# Fitting a minibinder to a phage adenine methyltransferase

A tryptophan sits in a loop near the C-terminus of this Caudoviricetes adenine methyltransferase, at a site that mixes aromatic, aliphatic and acidic side chains. Its partner here is a helical minibinder of 69 residues. All structures and binding outcomes below come from computational prediction rather than measurement.

Target: MKQEYTYDSNTPVDIRDLWQTPQPYFQYWNDIYDFEMDVAAADYNHLCPRYFTETDDALTKDWAETNWCNPPYSDIGPWVEKAIEQVERGCVTVMLVPSNIDTKWFQRALESEYTRILIISGGRIKFIRADTQEPVGSNPRGSMFILFNPNTPNWSTPKIDTISNNFLKEFSYD

Starting binder: SELERLKDRISSNDPSAYREWFEVAKRQARERGNRRAYILAGNVYLELRLRERDDAIAEIDDVIELLEQ

Folding the sequences together gives this model.
């Protein structure tokens, strides 16, 4: 998916800037980590009360103790590098990215001892348009979570697992 | 303690205790304002759901210690 540059006038001009993670996918992790900050957000599209927008330039700042990250897909690598830097400070990040495991940024994520991967299987996320609150018609990409967790045990290699899209999309906190 | 009793159930391969342990640990951490314990309890629960139970059990004592400071 290609993101078009727009002026920041508090009114979005590119509808792809309006794609939100559906609540069950966010809530699955938020139930566990109670995220303090959405590090790759916008005023019209954020999942946490505290958030960084493009103008804030999250890559130059320290993150919170628990972070949600749905980075721009045009340049994921710097976000992976930043999440590795922040996990070494003791910060948890859950990053939602395309399931392209043959990329340099995925290989870099695997080089961190704090990394865990959960590949979403059996379906694709139907992201929500922020302006209409309706699902997008189609999503051309599979997704996965990269967990950067300072409490990860000392494994010789990062653990890679799958999690069902059907389970995630129906998740509710009891 | 309730967390120790639930640990015993987890050690006896009772998966119904996984969420129960997590909810009790989370509640105690919130009552004490202990965010480290809250996050670590979350990590234990994730490990119970996605990993070897033995690894999670080893970390439960760390959560209890944090809560008892």
């Amino acid at each position: 998916m290609k993101q078009e540059y727009t002026y920041d006038s508090n009114t979005p001009v590119d509808i792809r800037d309006l794609w939100q993670t559906p609540q069950p996918y966010f809530q699955y992790w938020n139930d566990i980590y109670d995220f303090e900050m959405d590090v790759a957000a916008a005023d019209y599209n954020h999942l946490c009360p505290r958030y960084f927008t493009e103008t804030d330039d999250a890559l130059t700042k320290d993150w919170a103790e628990t972070n949600w990250c749905n980075p721009p897909y045009s340049d994921i690598g710097p976000w992976v590098e930043k999440a590795i830097e922040q996990v070494e400070r003791g910060c948890v990040t859950v990053m939602l990215v395309p399931s392209n495991i043959d990329t340099k940024w995925f290989q870099r994520a695997l080089e961190s001892e704090y990394t865990r991967i959960l590949i979403i299987s059996g379906g694709r996320i139907k992201f929500i348009r922020a302006d209409t609150q309706e699902p997008v018609g189609s999503n051309p990409r599979g997704s996965m979570f990269i967990l950067f967790n300072p409490n990860t045990p000392n494994w010789s290699t990062p653990k890679i697992d799958t999690i069902s899209n059907n389970f995630l999309k129906e998740f509710s906190y009891d | 303690s309730e967390l120790e009793r639930l640990k015993d159930r987890i050690s006896s391969n009772d998966p119904s205790a996984y969420r129960e342990w997590f909810e009790v640990a989370k509640r105690q951490a919130r009552e004490r304002g202990n965010r480290r314990a809250y996050i670590l309890a979350g990590n234990v629960y994730l490990e119970l759901r996605l990993r070897e139970r033995d690894d999670a059990i080893a970390e439960i004592d760390d959560v209890i210690e944090l809560l008892e400071q």

Each round makes replacements in the working design, the best binder so far, and is judged against it.

## Round 1: Y45F

In the Y45F variant, the binder's predicted hold on the target is stronger. Losing the hydroxyl changes little locally: the helix 3 ring still grazes target I32, and now D31 too. Farther away, binder E52 and D55 gain salt bridges to target K159, so the benefit may be indirect. Y45F is kept.

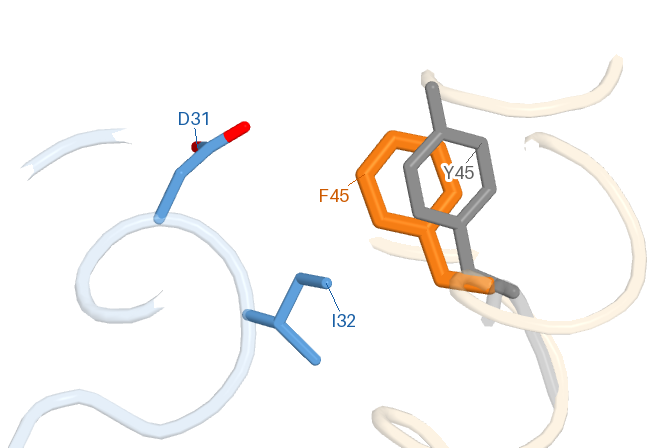
Y45F beside target D31 and I32, with the old side chain gray, the new one orange and target residues blue. In every panel, a dashed line is a polar contact in that particular model; some don't hold up in repeat predictions, and the text doesn't count them.

## Round 2: R19P, F22M and L46F

With R19P, F22M and L46F, the modelled interaction is greatly weakened. In the working design, R19 pairs with target D31, F22 rests against I32, and L46 against W29 and I32. The variant cannot be placed reliably. Proline in helix 2 or crowding at position 46 could be responsible, and the set is discarded.

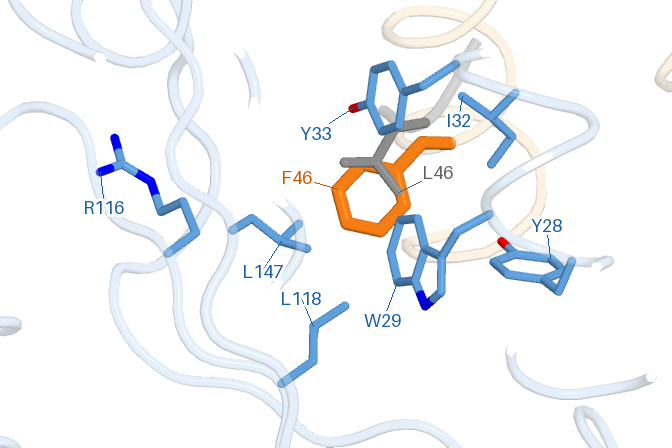
L46F among target W29, I32, Y33 and L147.

## Round 3: I39T and E52F

Carrying I39T and E52F, the design is probably a weaker binder. Threonine only brushes target V92, where isoleucine packed. Phenylalanine, in a binder loop, lies against target T157 and P158 but gives up salt bridges to R116 and K159. Either loss might explain the result, and neither replacement stays.

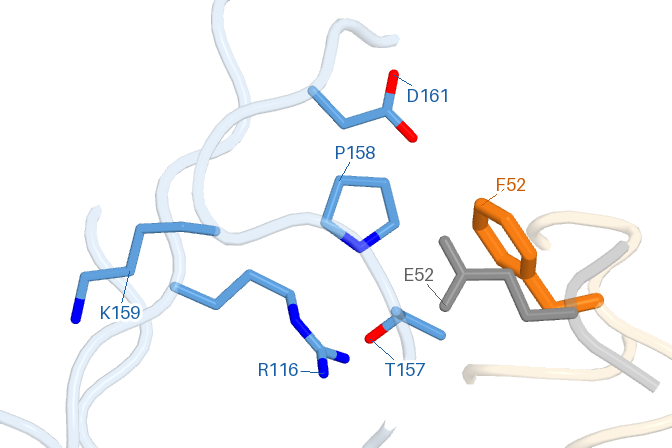
E52F near target R116, T157, P158 and K159.

## Round 4: F22H, E47M and R49L

Introduced together, F22H, E47M and R49L improve the predicted affinity. Histidine preserves the contact with target I32. In helix 3, methionine trades salt bridges to target R116 and K159 for packing against W155, while leucine gives up arginine's polar contacts but stays against Y28 and F171.

Nonpolar chains plausibly suit these aromatic neighbors, though the binder also shifts position and no single replacement can be credited. All three enter the working design.

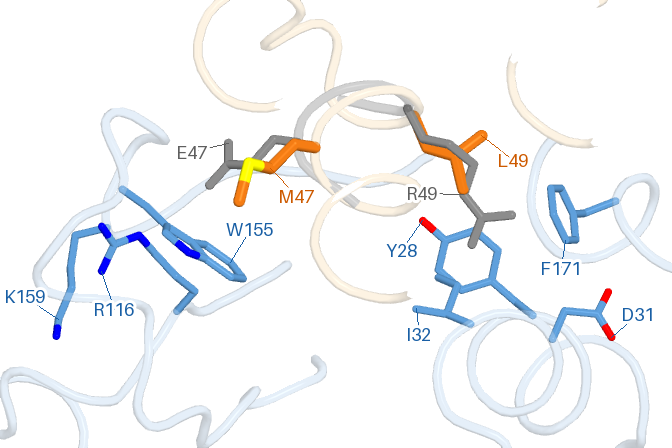
R49L and E47M with target Y28, D31, W155 and F171.

## Round 5: R35E

In the R35E variant, the computed grip on the target is weaker. Arginine in helix 3 forms salt bridges with target E36 and E65 and hydrogen bonds with T66 and the D34 backbone. Glutamate loses these and brings negative charge near E65, a likely cost. Binder N43 also loses its hydrogen bond to target N151. Arginine stays.

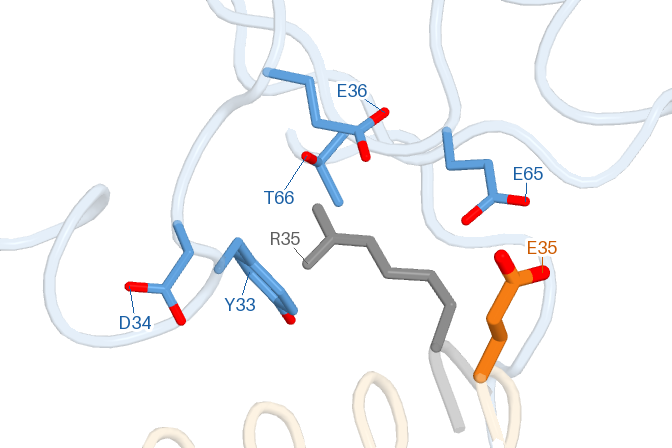
R35E facing target D34, E36, E65 and T66.

## Round 6: R30L, F45I and E52D

With R30L, F45I and E52D, the predicted interaction is essentially preserved. Leucine abandons a salt bridge to target D34, isoleucine keeps I32 but loses F171, and aspartate adds a hydrogen bond to the T157 backbone. Gains and losses may cancel. The working design is unchanged.

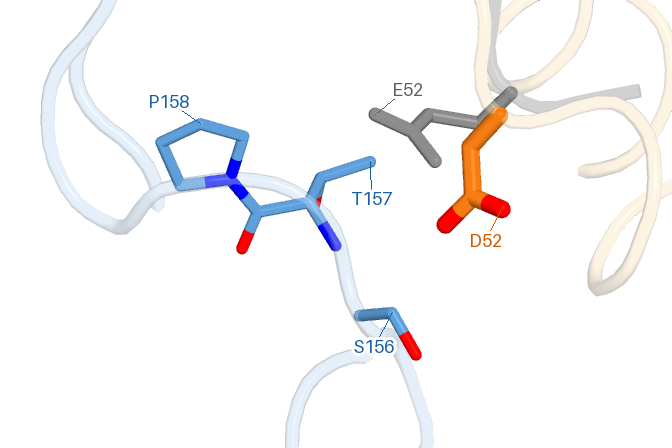
E52D beside target S156, T157 and P158.

## Round 7: R19I and R35Q

Carrying R19I and R35Q, the variant is expected to bind more weakly. Isoleucine meets target Y173 instead of pairing with D31, and glutamine offers E65 a hydrogen bond in place of a salt bridge. Binder N43 and L46 also lose contact with target W155. Removing positive charge from this acidic surface may contribute, and both arginines remain.

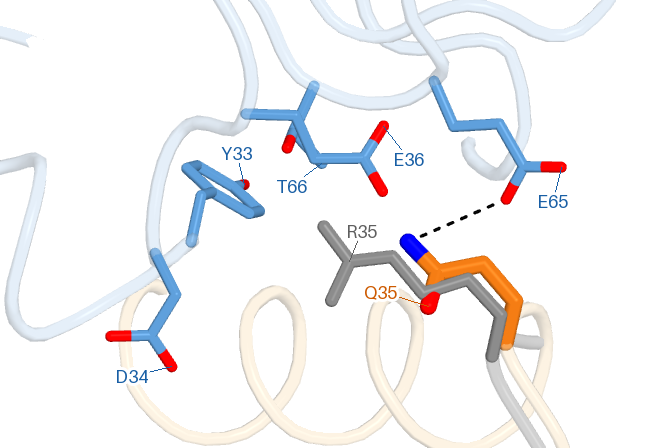
R35Q near target E36, E65 and T66.

## Round 8: H22N, F45L and L50K

Together, H22N, F45L and L50K compromise the predicted affinity. Asparagine loses the packing against target I32, while leucine keeps I32 and exchanges F171 for Y173. Lysine leaves target L118 for a salt bridge with D161, which may not repay the lost hydrophobic contact. The set is dropped.

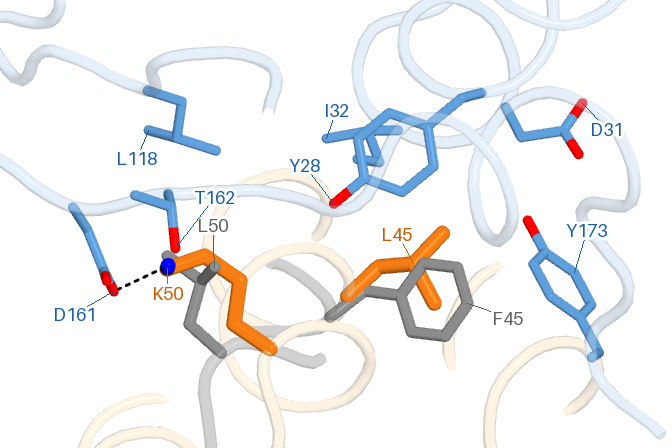
F45L and L50K with target I32, L118, D161 and Y173.

## Round 9: L46P

In the L46P variant, the modelled hold is far weaker. Leucine nestles among target W29, I32 and W155, whereas the proline variant has no dependable binding position. Proline lacks a backbone amide hydrogen, so it probably distorts helix 3 as well as removing that packing. Leucine stays.

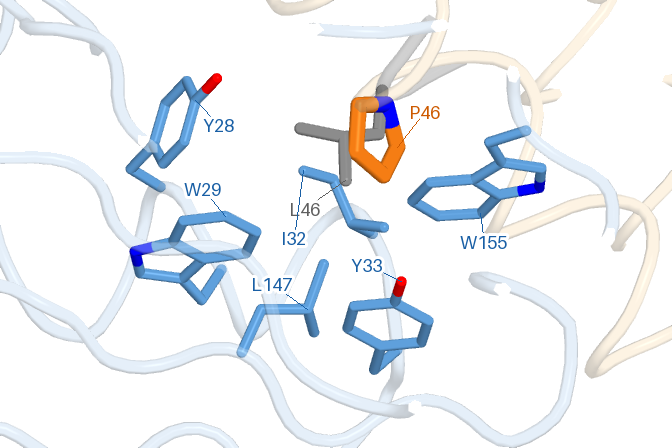
L46P among target W29, I32 and W155.

## Round 10: H22F and N43I

With H22F and N43I, the computed interaction is severely weakened, and the binder's placement becomes uncertain. H22 touches target I32, but so did phenylalanine in earlier designs. Suspicion therefore falls on N43I: asparagine hydrogen-bonds to target Y33, N149 and N151, which an isoleucine side chain cannot do. Neither is kept.

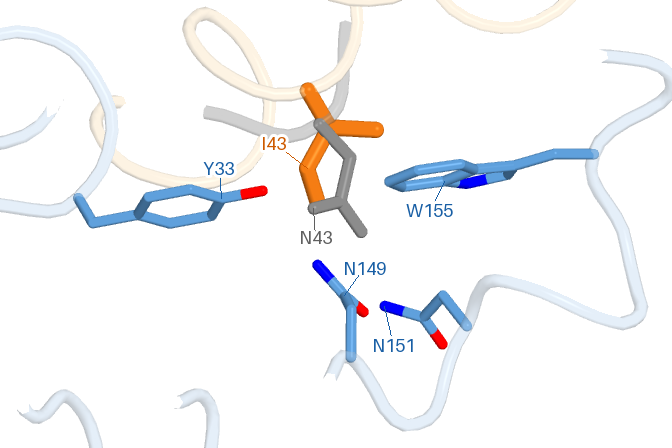
N43I facing target Y33, N149, N151 and W155.

## Round 11: R35E and D55E

Carrying R35E and D55E, the design is probably a stronger binder. E35 again loses arginine's contacts and sits near the like-charged target E65. In helix 4, the longer E55 keeps a hydrogen bond to target S156 and lies against T157.

Since R35E alone fared worse in the same working design, D55E makes the difference in this pairing. Its reach may settle the binder against the loop, and this time binder N43 retains its bond to target N151. Both are carried forward.

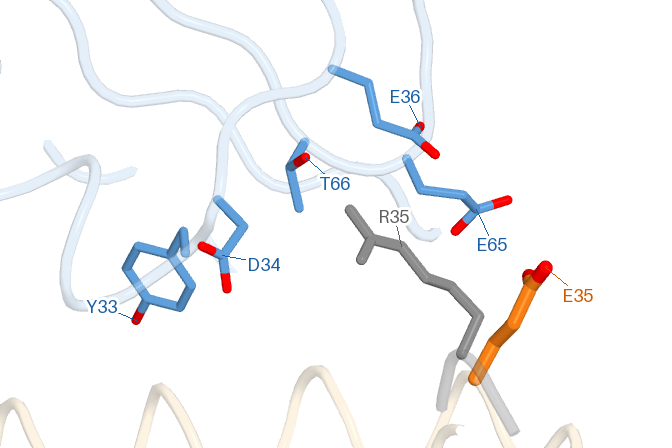
R35E near target D34, E36 and E65.

## Round 12: V44A and Q69R

Introduced into the binder, V44A and Q69R sharply reduce the predicted affinity. Neither position, in helix 3 or at the C-terminus, steadily touches the target before or after, so direct contacts offer no explanation. Binder N43 does lose target N151 and W155, perhaps because the smaller alanine beside it alters how the helix sits. Both are discarded.

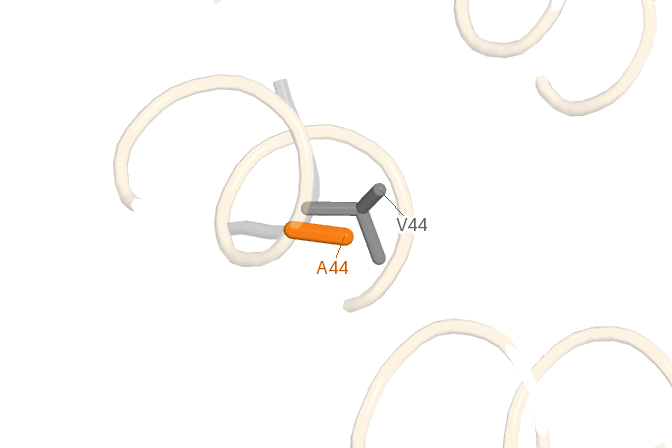
V44A, with no target residue close enough to be drawn.

## Round 13: R19M and E55G

In the variant with R19M and E55G, the predicted hold is much weaker, with no trustworthy bound arrangement. Methionine cannot reproduce the salt bridge to target D31. Glycine has no side chain to offer S156 or T157 and may loosen helix 4. Their effects cannot be separated, and neither is adopted.

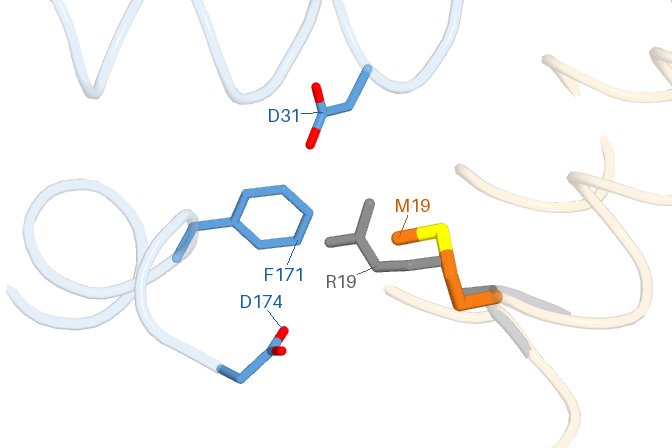
R19M near target D31, F171 and D174, with the variant laid onto the earlier design's pose.

## Round 14: E59L

With E59L, the modelled interaction is about the same. The helix 4 glutamate only skims target W155, and leucine makes no lasting contact, suggesting that the position is peripheral. The working design stands.

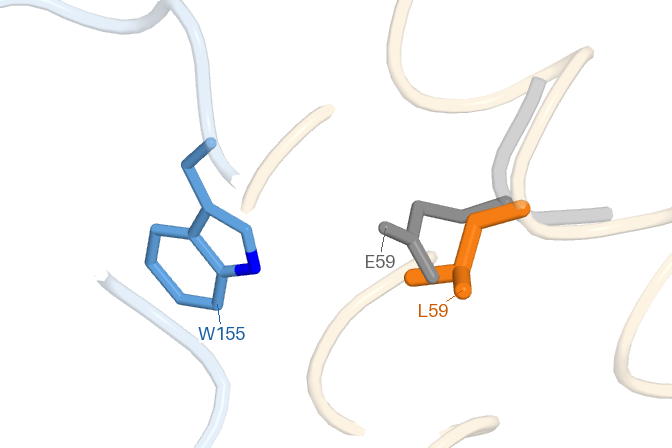
E59L beside target W155.

## Round 15: L40K, R53L and E59L

Carrying L40K, R53L and E59L, the design is expected to bind more tightly. Position 40 still just reaches target N151, position 59 skims W155, and position 53 has no steady contact. Elsewhere, binder F45 gains packing against target D31, and M47 against T157. E59L alone was neutral, so the other replacements or the combination presumably act indirectly. All three are kept.

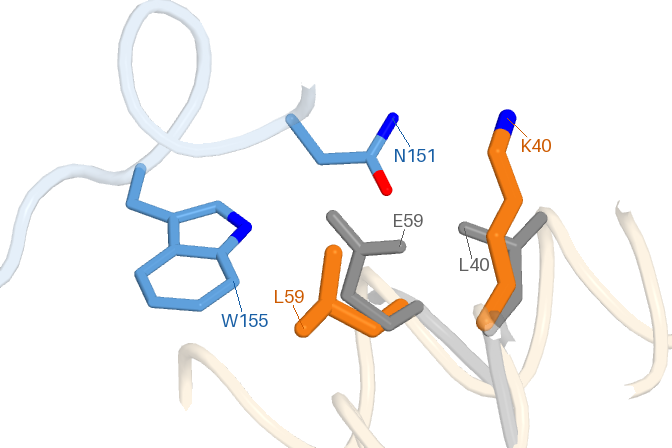
L40K and E59L with target N151 and W155.

## The resulting design

The round 15 design is the best overall, with a confidently modelled interface and far better predicted binding than the start. It carries F22H, R35E, L40K, Y45F, E47M, R49L, R53L, D55E and E59L.

Final binder: SELERLKDRISSNDPSAYREWHEVAKRQARERGNERAYIKAGNVFLMLLLRELDEAIALIDDVIELLEQ

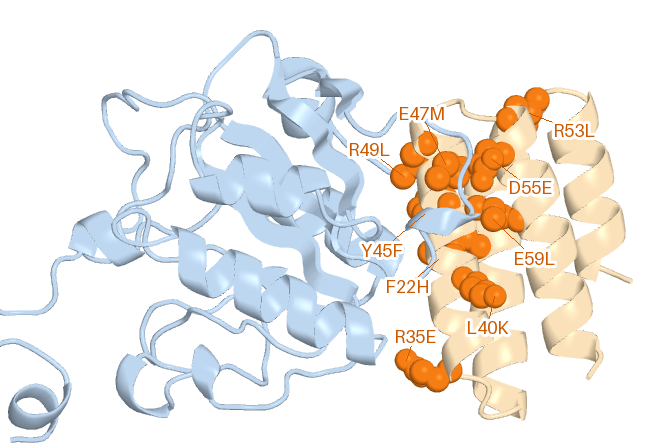
The final complex, with the target pale blue, the binder pale orange and side chains that differ from the start as orange spheres.

## What this target wants

The predictions favor a nonpolar face on binder helix 3: F45, L46, M47, L49 and L50 cover target Y28, W29, I32, L118, W155 and F171. Beside it, they favor asparagine at binder position 43, bonding to target Y33, N149 and N151.

At the edges, the preferred design uses positive R19 and K26 against target D31 and D34, a ring at position 22 against I32, and glutamate at 55 reaching S156 and T157. Binder E35 is tolerated alongside E55 but unfavorable without it.

The models argue most directly against proline at position 46. Less certainly, because these changes came in groups, they discourage removing R19, N43 or E55, putting charge at 50, and shrinking V44, even though it makes no steady contact with the target.